# Substitutions in a minibinder against an Hsp20/alpha crystallin family protein

The target was an Hsp20/alpha crystallin family protein from Bacillaceae.

Target sequence: MSFENLEKIFQFHENPTNEKLWNNLFQDASQQAFFSNRNSIKSNNQFPPCDFYVKDGHYFIEVELPGIMSENIGIKCEGNELHIAGQYKTLHEEYAYYLKERQNRSFHKVITLPTTFIKEDISCELKYGILSVKIPQP

Starting binder sequence: SGPLRLFPVGGVIFSEAFYRRVYREFLLKEIKSAEELREVARLARKYRPEVPPEYRELYALLEEVALEVAEEVERRAQ

Predicted complex (target, then binder):
Amino acid sequence: MSFENLEKIFQFHENPTNEKLWNNLFQDASQQAFFSNRNSIKSNNQFPPCDFYVKDGHYFIEVELPGIMSENIGIKCEGNELHIAGQYKTLHEEYAYYLKERQNRSFHKVITLPTTFIKEDISCELKYGILSVKIPQP
Amino acid sequence: SGPLRLFPVGGVIFSEAFYRRVYREFLLKEIKSAEELREVARLARKYRPEVPPEYRELYALLEEVALEVAEEVERRAQ
């Protein structure tokens, strides 16, 4: 019985592995962005559209992401910065397209909160094409 | 649609759906026999109480996915 594959799985759970998963979240989009432009990440201040407000002792961040799959989203906390990133995988090589306008792209939004926050207190809801991130105020 | 189950582990927060996809892709790529996949599931269960608390739900998820993939591999072989 081989245990080499189990070692790879245990390495998967280490912190550097999660950073690799975060970075890989954009890998296909980076290849697609080669022809569309070099700034798919840098020019995303308009995309995706985002509202940030406070209500009932909570911060709310609402991100307009029609058709996004939750399996393609990641959230990262760096001090008082909330990073929301992901990708649309809309290109299927097996399809014969007559029109292809839904972009196969990544996105990365950074929201600066007034305070630091605890990642374990974050909750999310994906509903009607809106990702809602809820964070209790300290 | 609706509330997402999140795993705030390792500095980056991913959903359950994200981890299920990643585990499935990894297991199908790296492990070809249903017996080895069931051994992964057994080891994930065995080591779950040994890991830091924040990883335990991921080990439970790994056990579940490994058993699902093992069944899929057996069906393909028949």

All structures and binding outcomes below were predicted by computation rather than measured.

## Glutamate 30 to aspartate, glutamate 39 to methionine, leucine 58 to alanine

With Asp30, Met39 and Ala58, the binder's predicted grip loosened. Its helical residues Glu39 and Leu58 had rested against target Met1 and His13 respectively, while Glu30 had grazed target Asn5 and Lys8. No replacement kept a steady contact, and the loss could not be assigned to any one. The starting sequence remained the working design.

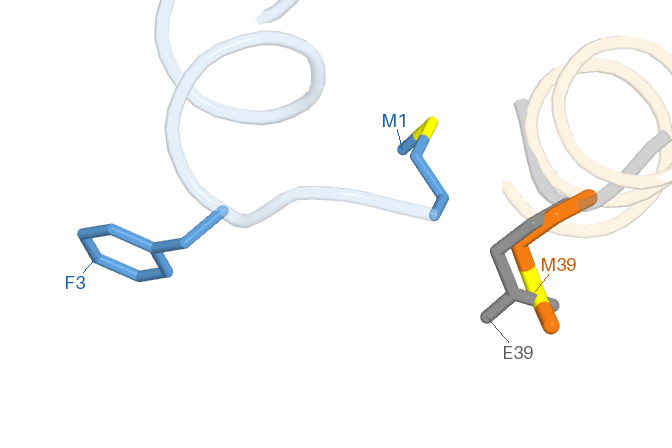
Glutamate 39 to methionine, with the old side chain gray, the new one orange, and target Met1 and Phe3 blue. Only one of the repeated predictions is pictured each time, with dashes for its possible hydrogen bonds; the description keeps to bonds found in a majority of the models.

## Isoleucine 13 to aspartate, phenylalanine 14 to glutamine, glutamate 35 to methionine

The design with Asp13, Gln14 and Met35 was predicted to perform far worse than the working design. In the binder's second strand, Ile13 had contacted target Ile75 and Lys119, and Phe14 target Leu21, Trp22 and Gly74. Binder Glu35 had no steady partner. The variant could not be placed reliably, but polar side chains plausibly suited this largely nonpolar patch poorly.

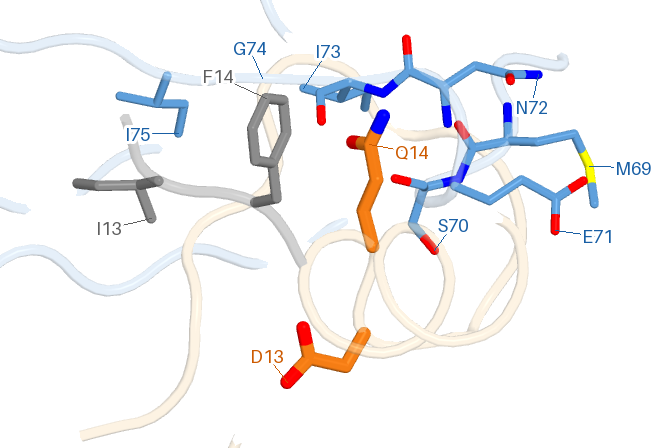
Phenylalanine 14 to glutamine and isoleucine 13 to aspartate, overlaid on the earlier pose beside target Met69 through Ile75.

## Phenylalanine 18 to glutamate

With Glu18 in its first helix, the binder was expected to bind far less tightly. Phe18 had lain against target Leu21 and Glu71. No dependable binding geometry emerged, perhaps because glutamate removed nonpolar surface and brought a like charge toward target Glu71.

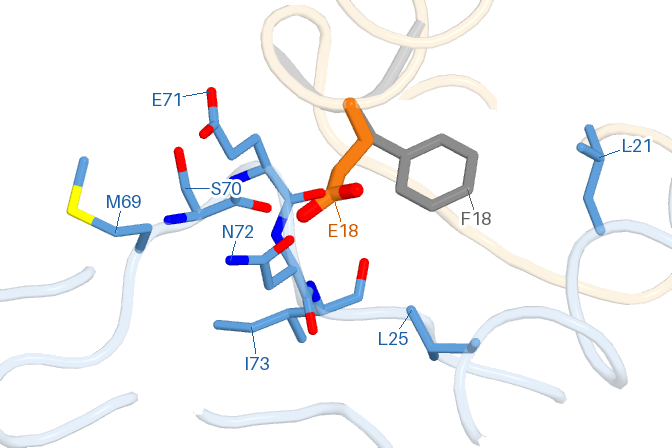
Phenylalanine 18 to glutamate, overlaid on the earlier pose near target Leu21, Leu25 and Glu71.

## Glutamate 36 to leucine

The computed verdict on Leu36 was an equivalent binder. This second-helix position exchanged target Met1 for Phe3, a reasonable partner for leucine, but the trade brought no evident advantage and was not kept.

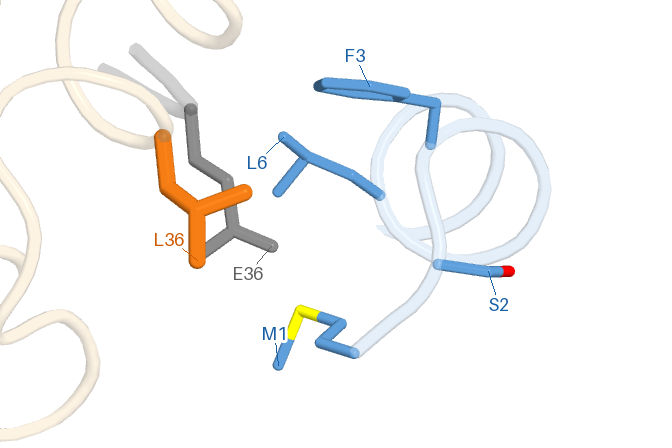
Glutamate 36 to leucine, near target Met1, Phe3 and Leu6.

## Glutamate 39 to isoleucine

Introducing Ile39 left predicted affinity essentially unchanged. Both side chains touched target Met1, suggesting that this contact did not depend on charge. The working design kept Glu39.

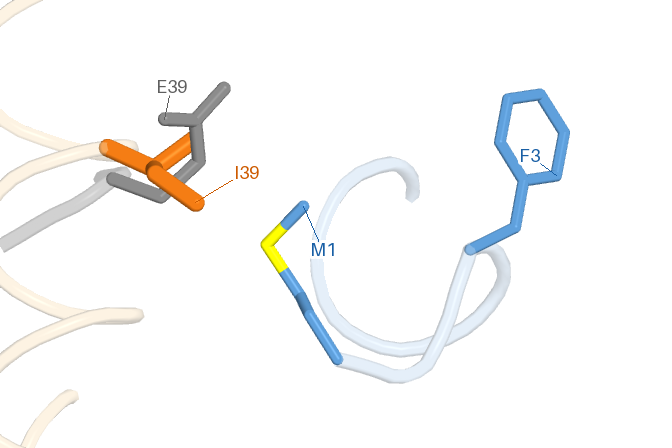
Glutamate 39 to isoleucine, beside target Met1 and Phe3.

## Valine 12 to serine

The modelled grip of the Ser12 design weakened. Val12, in the binder's second strand, had nestled against target Trp22 and Lys76, whereas serine held neither. Valine's branched, nonpolar side chain probably offered both better packing and a stronger preference for strand geometry.

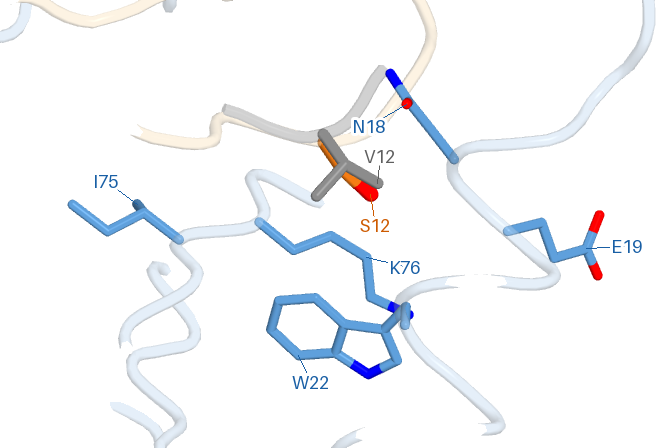
Valine 12 to serine, near target Trp22, Ile75 and Lys76.

## Isoleucine 13 to histidine

The His13 design performed worse than the working design in prediction. Histidine preserved the backbone hydrogen bond with target Ile75, reached target Ile122 and bonded to the backbone of target Lys119. However, binder Leu6 lost target Ile122 and Ser123, and binder Leu4 lost target Leu126. The polar ring may have gained its contacts at their expense.

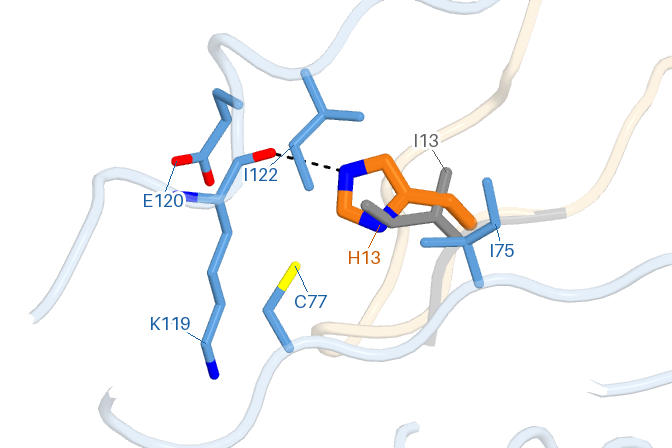
Isoleucine 13 to histidine, among target Ile75, Lys119 and Ile122.

## Tyrosine 23 to phenylalanine

With Phe23, the binder was predicted to bind more tightly, and this became the working design. In the first helix, Tyr23 had touched target Phe12 and hydrogen-bonded to target His13. Without the hydroxyl, the pose shifted and the ring met target Trp22 and Phe26, while binder Val12 and Phe14 gained target Phe35 and Phe34 respectively. The benefit may have come from this wider rearrangement of aromatic packing.

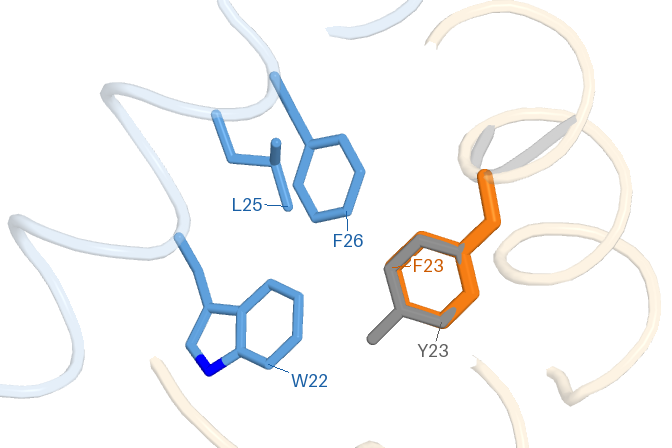
Tyrosine 23 to phenylalanine, with the old binder overlaid on the new pose near target Trp22, Leu25 and Phe26.

## Leucine 58 to alanine

For Ala58, the computed verdict was a severely impaired binder. In the new pose, Leu58 of the third helix had leaned on target Trp22. Alanine was probably too short to replace it, although the resulting complex was too uncertain to interpret.

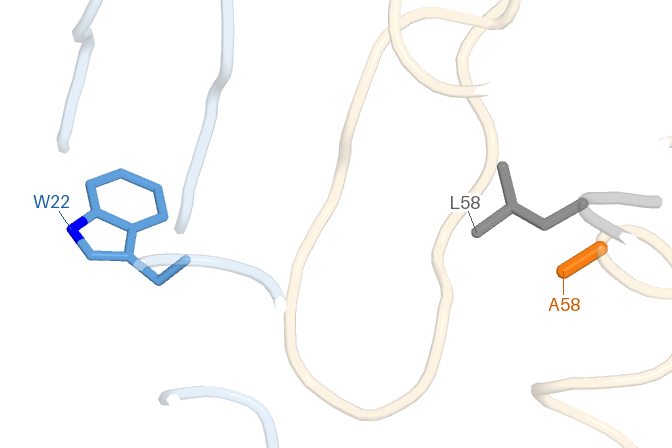
Leucine 58 to alanine, beside target Trp22.

## Glycine 11 to asparagine

Introducing Asn11 increased predicted affinity, and the substitution was carried forward. The backbone of this loop residue had bonded to target Glu19 and now paired with the backbone of target Cys77. Binder Val12 also gained target Lys76, and binder Ile13 target Ile122. Asparagine apparently favored a loop shape that extended the pairing between strands.

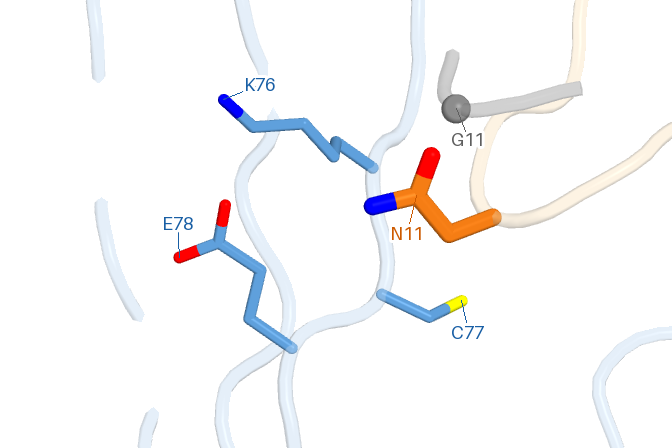
Glycine 11 to asparagine, with the old binder overlaid on the new pose beside target Lys76, Cys77 and Glu78.

## Phenylalanine 14 to tyrosine, valine 22 to arginine, proline 52 to aspartate

With Tyr14, Arg22 and Asp52, the predicted grip tightened, and all three entered the working design. Tyr14 kept target Phe34 and Gly74 while exchanging Gln31 and Phe35 for Ala33. Binder Val22 had only brushed target Leu25, but the longer arginine reached target Phe26, whose ring could suit a positive side chain. Loop position 52 had no steady contact before or after. Individual contributions were not separated.

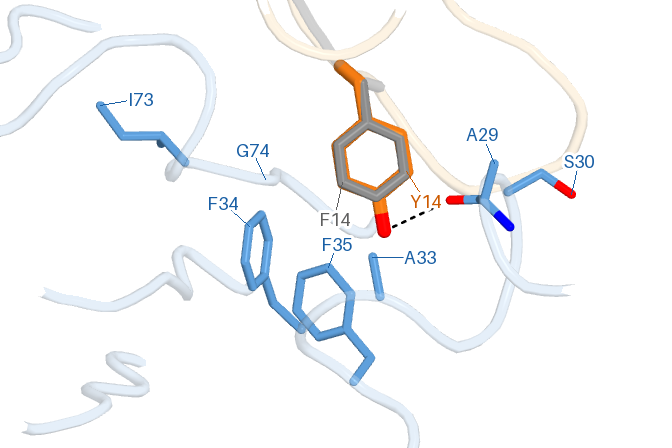
Phenylalanine 14 to tyrosine, near target Ala33, Phe34 and Gly74.

## Glycine 2 to tyrosine, tyrosine 19 to methionine, arginine 21 to valine

The design with Tyr2, Met19 and Val21 was predicted to fare far worse than the working design. Position 2 retained its backbone bond to target Leu126, and position 19 still touched target Phe26. Val21 lost arginine's hydrogen bond to target Asn72 and scarcely reached target Glu71, while binder Tyr14 and Phe18 lost target Ala33. Shortening residue 21 was therefore a plausible but unproven cause.

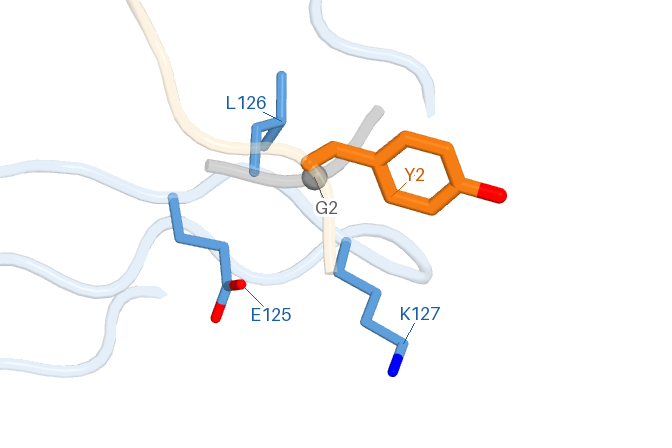
Glycine 2 to tyrosine, beside target Glu125, Leu126 and Lys127.

## Arginine 21 to tryptophan, phenylalanine 23 to tyrosine, glutamate 54 to leucine

With Trp21, Tyr23 and Leu54, the binder was expected to bind less tightly. Trp21 gave up the bond to target Asn72 and most contact with target Glu71. Tyr23 added target Trp22 and Leu25 alongside Phe26, and position 54 lost a faint contact with target Lys119. The extra aromatic packing may have failed to offset the loss of arginine beside an acidic residue.

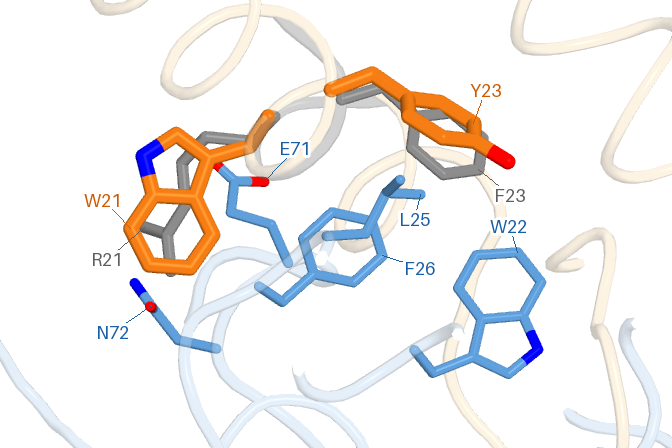
Phenylalanine 23 to tyrosine and arginine 21 to tryptophan, with target Trp22, Phe26, Glu71 and Asn72.

## Proline 8 to lysine, glycine 10 to isoleucine, tyrosine 47 to leucine

The predicted verdict on Lys8, Ile10 and Leu47 together was a greatly impaired binder. Lys8 added hydrogen bonds to the target backbone at Lys119, Glu120 and Ile122, and Ile10 reached target Gln31. Yet Leu47 largely withdrew from target Phe12, and binder Asn11 lost its pairing with target Cys77. Those losses may have outweighed the new bonds.

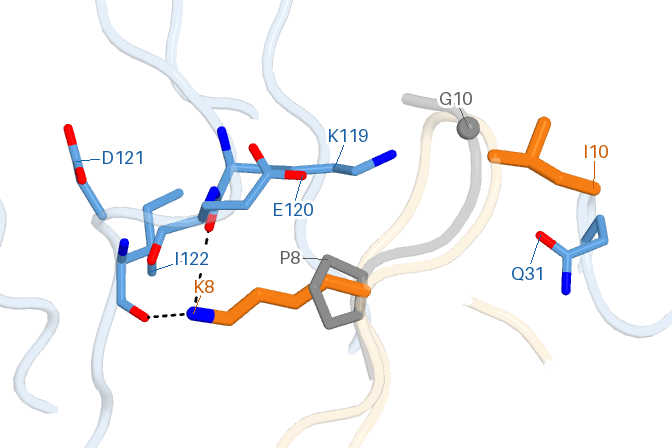
Proline 8 to lysine and glycine 10 to isoleucine, near target Gln31, Lys119, Glu120 and Ile122.

## Valine 51 to glutamate, leucine 58 to methionine, leucine 62 to valine

Introducing Glu51, Met58 and Val62 decreased predicted affinity. Loop position 51 still lacked a steady partner, Met58 retained target Trp22, and position 62 moved from target Leu25 to Phe10. The pose shifted and binder Asn11 again parted from target Cys77, suggesting that changes in helix packing could disturb the strand pairing.

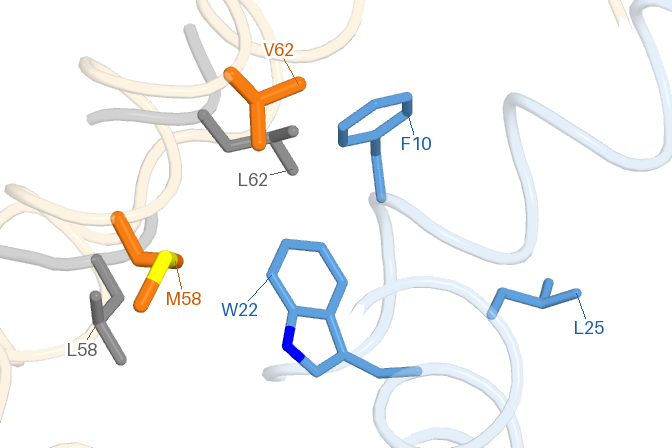
Leucine 62 to valine and leucine 58 to methionine, with target Phe10, Trp22 and Leu25.

## Phenylalanine 23 to arginine

The modelled grip of the Arg23 design loosened sharply. Packing against target Phe26 gave way to a salt bridge with target Asp28. In the altered pose, binder Asn11 and Val12 lost target Lys76, and binder Leu4 lost target Leu126. Despite gains elsewhere, a charge pair seemed a poor substitute for the nonpolar ring.

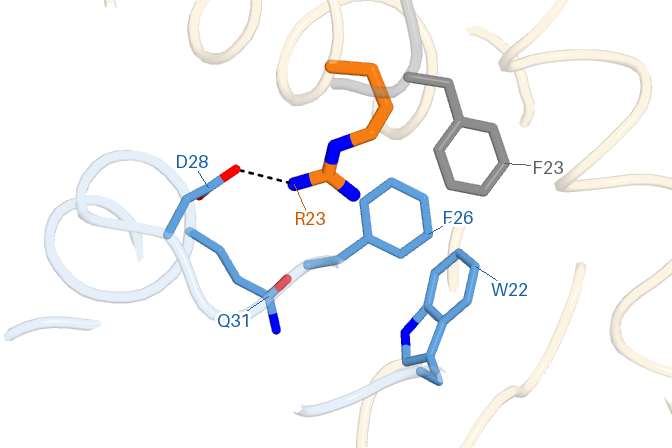
Phenylalanine 23 to arginine, near target Trp22, Phe26 and Asp28.

## The final design

The best design carried Asn11, Tyr14, Arg22, Phe23 and Asp52. It had a confidently modelled interface and was predicted to bind far better than the starting sequence.

Final binder sequence: SGPLRLFPVGNVIYSEAFYRRRFREFLLKEIKSAEELREVARLARKYRPEVDPEYRELYALLEEVALEVAEEVERRAQ

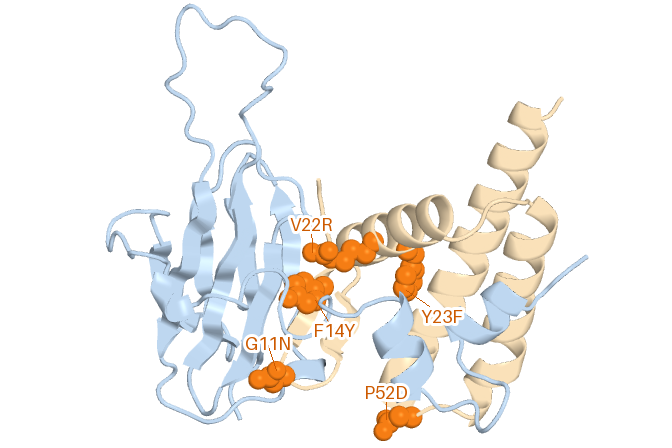
The final complex, with the target pale blue, the binder pale orange, and side chains that differ from the start as orange spheres.

## What the predictions favored

The predictions favored backbone pairing along two target strands: binder Gly2 and Leu4 with target Leu126 and Cys124, and binder Asn11 and Ile13 with target Cys77 and Ile75. Nearby, they preferred branched nonpolar side chains at binder positions 12 and 13 and aromatic rings at 14 and 18.

The binder's helices fared best with phenylalanine at 23 against target Phe26 and leucine at 58 against target Trp22. Arginines at 21, beside target Glu71 and Asn72, and at 22, against target Phe26, also appeared useful, though only combined substitutions supported them. Binder positions 36 and 39 tolerated leucine and isoleucine respectively in the starting design.

The predictions argued against polar replacements at binder positions 12 and 13, glutamate at 18, arginine at 23 and truncation at 58. Added hydrogen bonds or salt bridges were no assurance of improvement when established packing or strand pairing was lost.